# Shaping a minibinder for a molybdopterin biosynthesis protein

The target, a molybdopterin biosynthesis protein from the Terrabacteria group, or possibly one domain of it: MATMPSIDEWLREAKQDPGFRNCGMYLVHNGTVRETPKAQARGIETDGVAADEKVGGMHFDYDEQRVQAAVEEARALPGIEYVRVWLNRGELELGDDIMLVLIGGDIRPRVIDALQSLVGTIKNECVSEVEKPA

The 91-residue starting binder: QLKGLSEKEFIEELKKAAKEFLKEVEDLSEEEIKEKLRERFEKAAKYLDSPEKAEALYDVSKEEFKGLSVSVRAYFFRMVKEYKRALEAAQ

The predicted pose of the binder on its target:
């Protein structure tokens, strides 16, 4: 099982990057394996599974080239000065970290928008994830 | 073209150009789309003569190009950001 990088160390390193001079904030996103199925957490009805179904684990994988392109896209957005991503892979269990994202940029609305876009692109275009019952 | 336009007119012309481009490349490969983006950008660059106009292109393209692959989007936005930074350095 891979170990997620230290958030404190990532923030410290980001503030040593010259772009820190232009950053008004840094935002962190930590994706984790949850017991509630993804469909139920998003409010999507599933036939007969919503009640007591629990997620016991997940197979998670990603396309490295597509992830790098997603990071490059985010780095190119207006106001974005720093982007760093870590992704886990393999057989993950409840509570394991799936991803860590750090974005620094000039103003809050741009940084939030960039995070939403980046995480969305990673999940929709770069990864495969299959939840496993408990 | 883009000369003499108000800010609102300029943004609307950018949206129109983006939509026309999407129709032009509908069935093309990623590499073909990248090449056409480069060609269109080189022709339009002289009309994007301030960092503010380059940023408007970012904003419009972020919305209009959602349907293109992440590889194509990354290619385009890197090109626009490099151009904007060159404009800023020239000021």
């Amino acid at each position: 099982m891979a170990t997620m990088p230290s958030i404190d160390e990532w923030l410290r390193e980001a503030k040593q990057d010259p772009g820190f001079r232009n950053c008004g904030m840094y935002l962190v996103h930590n994706g984790t394996v949850r017991e509630t199925p993804k469909a139920q957490a998003r409010g999507i009805e599933t036939d007969g599974v919503a009640a007591d179904e629990k997620v016991g684990g997940m197979h998670f994988d990603y396309d490295e080239q597509r992830v790098q392109a997603a990071v490059e896209e985010a780095r190119a957005l207006p106001g974005i000065e720093y982007v760093r991503v870590w992704l886990n892979r393999g057989e993950l269990e409840l509570g394991d970290d799936i991803m860590l994202v750090l974005i620094g940029g000039d103003i809050r609305p741009r940084v939030i928008d960039a995070l939403q876009s980046l995480v969305g692109t990673i999940k929709n275009e770069c990864v495969s994830e299959v939840e496993k019952p408990a | 073209q883009l000369k003499g336009l108000s800010e609102k007119e300029f943004i609307e012309e950018l949206k129109k150009a983006a939509k026309e481009f999407l129709k032009e490349v509908e069935d093309l490969s990623e590499e073909e789309i990248k090449e056409k983006l480069r060609e269109r950008f080189e022709k339009a660059a002289k009309y994007l003569d301030s960092p503010e106009k380059a940023e408007a292109l970012y904003d419009v393209s972020k919305e209009e190009f959602k349907g293109l692959s992440v590889s194509v989007r990354a290619y385009f936005f890197r090109m626009v950001k490099e151009y904007k930074r060159a404009l800023e350095a020239a000021q």

The site is mostly helical. It includes the target's acidic Glu72, Glu73 and Glu125, basic Arg66, Arg75 and Arg110, small Ala69, Ala70 and Ala76, and polar Ser117 and Thr121, with Leu77 and Pro78 in a loop.

All structures and binding outcomes here are computed predictions, not measurements. Each mutant is compared with the parent sequence, the best design so far.

## 1. K62N/R73N

Problem: What happens when asparagines replace positive residues in binder helices 3 and 4?

Solution: Computed binding goes down with K62N/R73N. The starting binder cannot be placed reliably on the target, so contacts cannot tell us why.

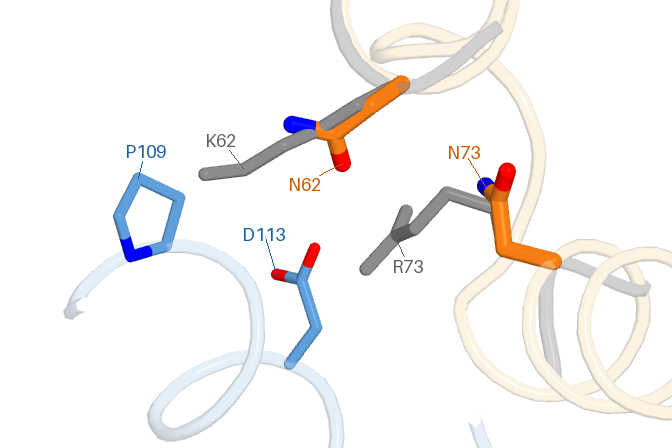
K62N/R73N with target Pro109 and Asp113, showing old side chains gray, new ones orange and target residues blue. These views use one predicted model apiece and draw its polar contacts as dashes; the discussion ignores those that don't recur across predictions.

## 2. V70I/K81W

Problem: Does more hydrophobic bulk on binder helix 4 help?

Solution: V70I/K81W is predicted to be deleterious. Nonpolar surface generally needs something to fit against, and no dependable fit emerges.

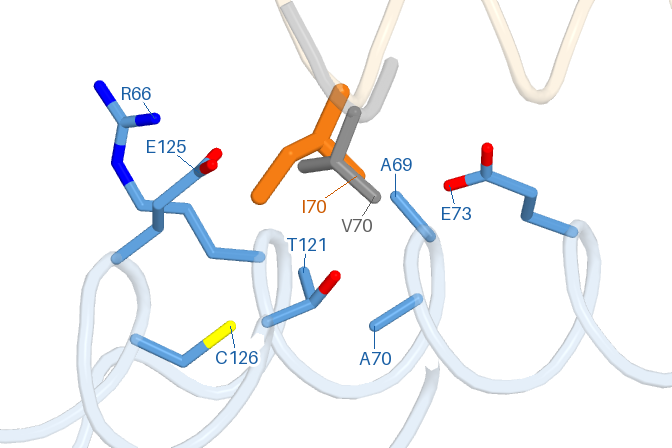
V70I with target residues including Arg66, Ala69 and Glu125.

## 3. E55K/D59L/R73P

Problem: Suppose binder helix 3 loses two acids and helix 4 gains a proline?

Solution: E55K/D59L/R73P is inferior by the score. Proline can disrupt helices, but its effect is not isolated here.

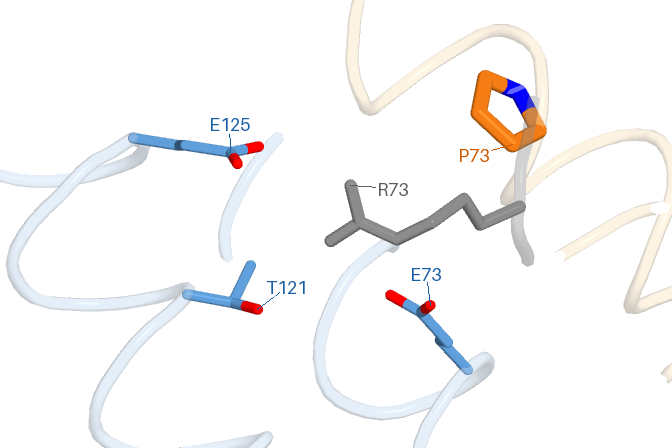
R73P with target Glu73, Thr121 and Glu125.

## 4. Y58K/R73M/R78V

Problem: What if the binder trades a tyrosine for lysine and two arginines for nonpolar residues?

Solution: Y58K/R73M/R78V is expected to be a weaker binder. No trustworthy interface is available to explain it.

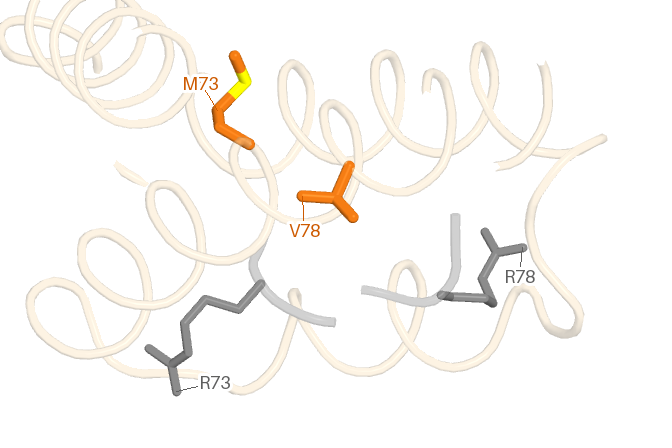
R73M/R78V, with no target residue near enough to draw.

## 5. D59L/K62Q/F77W

Problem: How does the binder fare with two charges removed and a ring enlarged?

Solution: D59L/K62Q/F77W lowers computed binding, and the binder's placement stays uncertain.

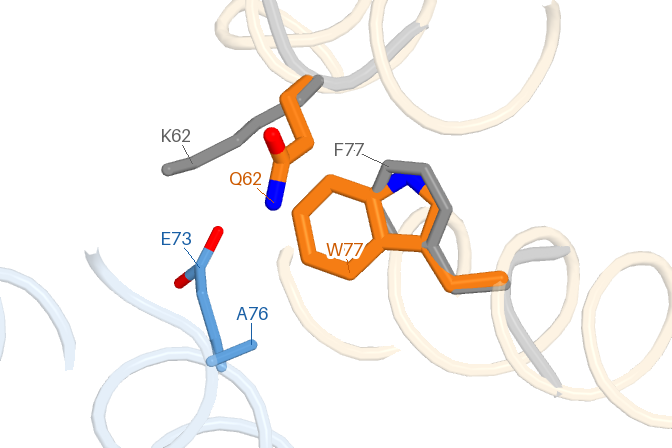
K62Q/F77W with target Glu73 and Ala76.

## 6. S69T/A74F

Problem: What about threonine in a binder loop and phenylalanine on helix 4?

Solution: By the score, S69T/A74F is inferior. Both side chains grow, but what they touch is unresolved.

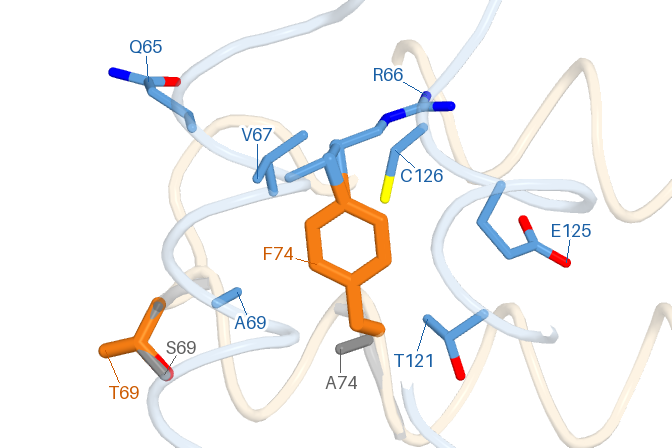
S69T/A74F with target residues including Arg66, Ala69 and Thr121.

## 7. A74Y/F77Y

Problem: Tyrosine can both pack and hydrogen bond, so what do two on binder helix 4 do?

Solution: A74Y/F77Y is predicted to be deleterious, with neither ring finding a reliable partner.

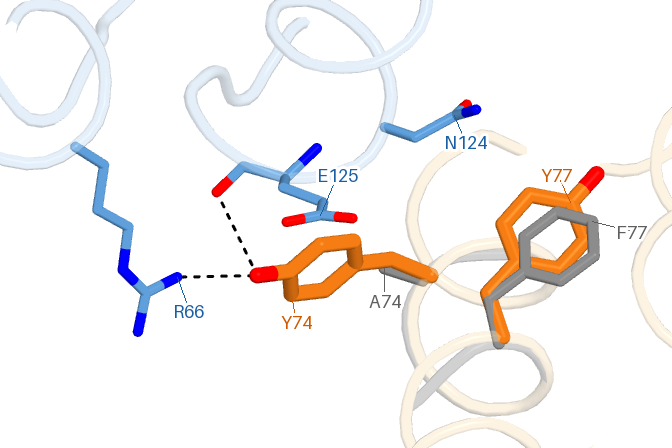
A74Y/F77Y with target Arg66, Asn124 and Glu125.

## 8. K62M/K81D

Problem: What follows when one binder lysine turns nonpolar and another acidic?

Solution: A weaker binder is expected from K62M/K81D. The complex is too uncertain to blame either change.

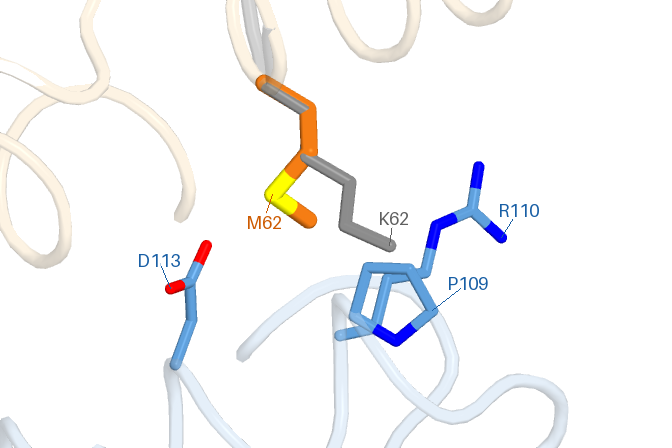
K62M with target Pro109, Arg110 and Asp113.

## 9. E55F/A74E

Problem: Suppose binder helix 3 swaps an acid for a ring while helix 4 gains an acid?

Solution: With E55F/A74E, computed binding falls. No credible contacts explain this, and the starting binder remains the parent sequence.

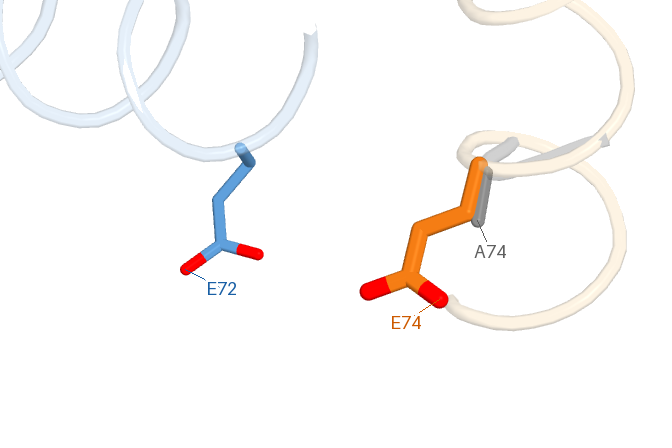
A74E with target Glu72.

## 10. K62H/S71E/R78V

Problem: What comes of giving the binder histidine, glutamate and valine together?

Solution: K62H/S71E/R78V is predicted to be beneficial and becomes the parent sequence. The binder now has a credible placement, with His62 against target Leu77 and Glu71 against target Arg66, while its Val78 only grazes target Glu72. A ring beside leucine and an acid beside arginine are plausible matches, though no change can be credited alone.

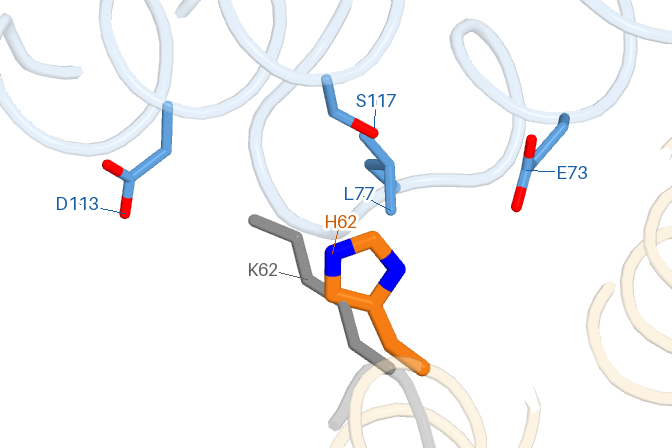
K62H with target Glu73, Leu77, Asp113 and Ser117.

## 11. Y58I/F77L

Problem: What if two binder aromatics become smaller, branched side chains?

Solution: Computed binding goes up sharply, and Y58I/F77L is carried forward. Binder Tyr58 rests on target Ala76 and hydrogen bonds to its backbone, whereas Ile58 lies against target Pro78, a nonpolar partner. Binder Leu77 keeps the phenylalanine's contact with target Glu73. The smaller residues may let the helices seat better, outweighing the lost hydrogen bond.

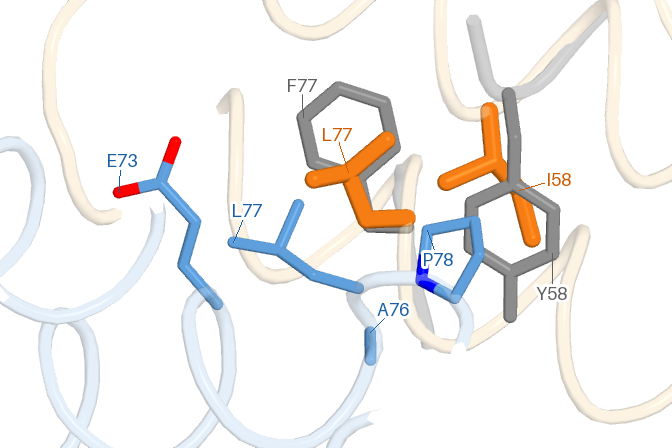
Y58I/F77L with target Glu73, Ala76, Leu77 and Pro78.

## 12. V70L/E71D

Problem: Does it matter if one binder side chain gains a carbon and its neighbor loses one?

Solution: V70L/E71D is expected to be a much weaker binder. Binder Glu71 forms a salt bridge with target Arg66, but Asp71, perhaps too short, holds no steady contact. Binder Leu70 keeps most of valine's partners yet loses its packing and backbone hydrogen bond with target Glu125.

Binder Arg73 and Ala74 also stop packing against target Glu73, and Arg73 loses its hydrogen bond to target Thr121, suggesting that helix 4 shifts.

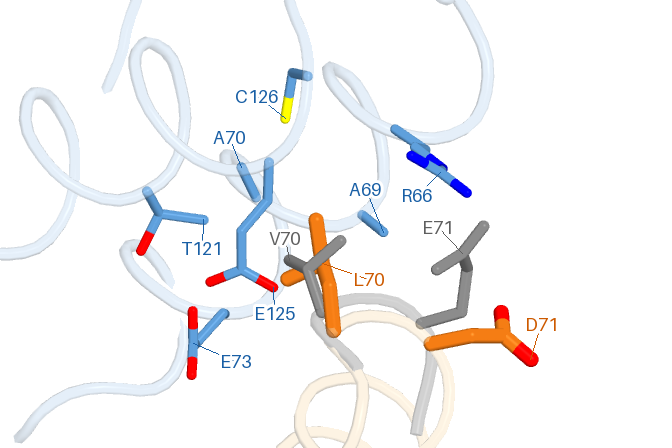
V70L/E71D with target residues including Arg66, Thr121 and Glu125.

## 13. I58F/A74H

Problem: How do rings fare at binder positions 58 and 74?

Solution: I58F/A74H is far inferior by the score. Binder Phe58 meets target Ala76 instead of Pro78. Binder His74 keeps target Ala69 and hydrogen bonds to target Glu72, but gives up target Glu73.

Although binder Leu77 gains contact with target Glu72, binder Glu55 loses target Pro78 and Arg110, and binder Lys81 loses its hydrogen bond to the target's Arg75 backbone. The added bulk may displace these outlying contacts.

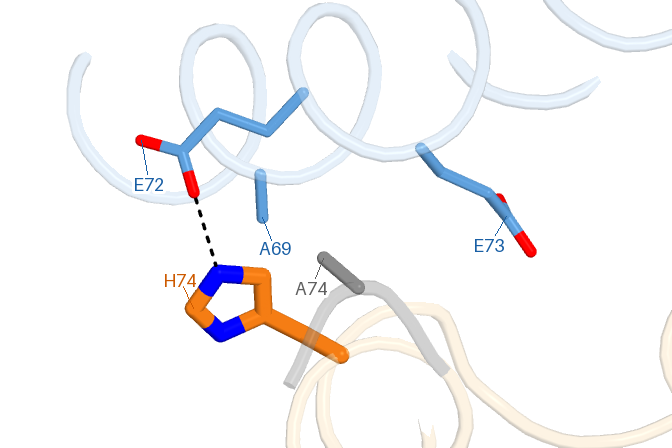
A74H with target Ala69, Glu72 and Glu73.

## 14. I58E/A74E

Problem: What do glutamates do at the same positions?

Solution: I58E/A74E is predicted to be strongly deleterious. In the parent sequence, Ile58 touches target Pro78 and Ala74 touches target Ala69 and Glu73; the mutant has no reliable placement. Charge probably suits neither spot, one being nonpolar and the other close to target acids.

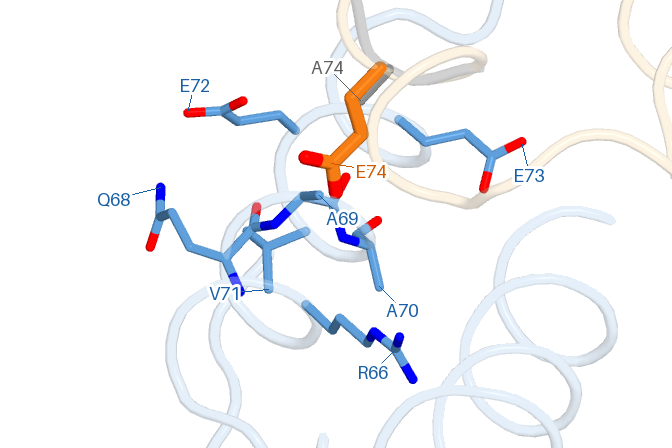
A74E, overlaid on the parent's pose, with target residues including Ala69, Glu72 and Glu73.

## 15. E55D/L68D/V70L

Problem: What if the binder takes a shorter acid at 55, a loop acid at 68 and leucine at 70?

Solution: Computed binding goes down for E55D/L68D/V70L. Binder Asp55 still touches target Pro78 but lacks glutamate's salt bridge to target Arg110. Binder position 68 only brushes target Glu125 either way, while Leu70 again loses that residue.

Binder Glu71 and Ala74 stop packing against target Arg66 and Glu73, respectively, and binder Arg73 loses its hydrogen bond to target Thr121. The resemblance to mutant 12 implicates V70L, though it is never tested alone.

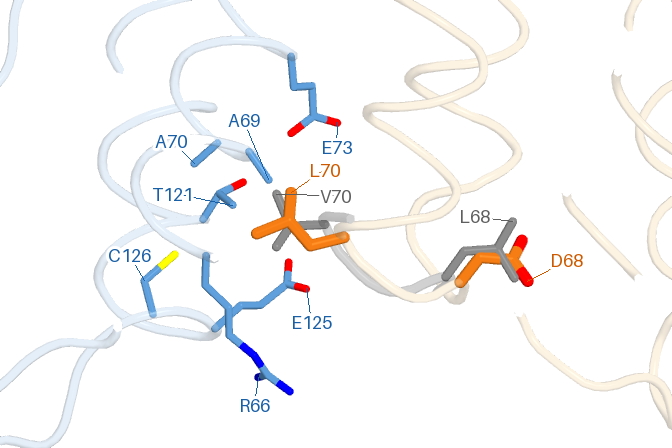
L68D/V70L with target residues including Arg66, Thr121 and Glu125.

## 16. L68N/A74V

Problem: What results from asparagine in the binder's loop and valine at 74?

Solution: A far weaker binder is expected from L68N/A74V. Binder Asn68, like leucine, scarcely reaches target Glu125. Binder Val74 keeps target Ala69 and Glu73 and adds Glu72, so the contacts do not explain the drop. Crowding is possible, since every mutant enlarging Ala74 fares worse, although each carries another change.

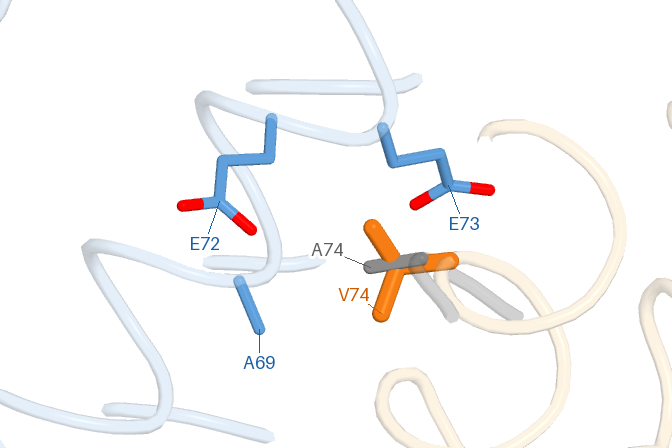
A74V with target Ala69, Glu72 and Glu73.

## What the target wants

The best design is mutant 11, carrying Y58I/K62H/S71E/F77L/R78V: QLKGLSEKEFIEELKKAAKEFLKEVEDLSEEEIKEKLRERFEKAAKYLDSPEKAEALIDVSHEEFKGLSVEVRAYFLVMVKEYKRALEAAQ

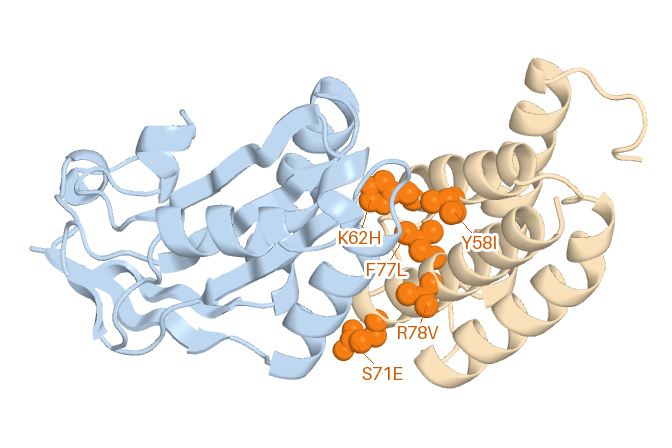
The final complex, with target pale blue, binder pale orange and side chains changed from the start as orange spheres.

This design is far superior to the start by the score, and its predicted interface is confident.

On binder helix 3, the predictions favor Glu55, long enough to reach target Arg110, a branched nonpolar Ile58 against target Pro78, and His62 against target Leu77.

On binder helix 4, they favor compact Val70 and Ala74 against the target helices, and Leu77 against target Glu73. Long charged side chains complete the interface: binder Glu71 pairs with target Arg66, binder Arg73 bridges target Glu73 and Glu125 and hydrogen bonds to Thr121, and binder Lys81 hydrogen bonds to the target's Arg75 backbone.

Because the changes come in groups, single-position preferences are inferences. With that caution, the predictions favor a binder that avoids shortened acids at 55 and 71, rings or charges at 58, leucine at 70, and anything larger than alanine at 74.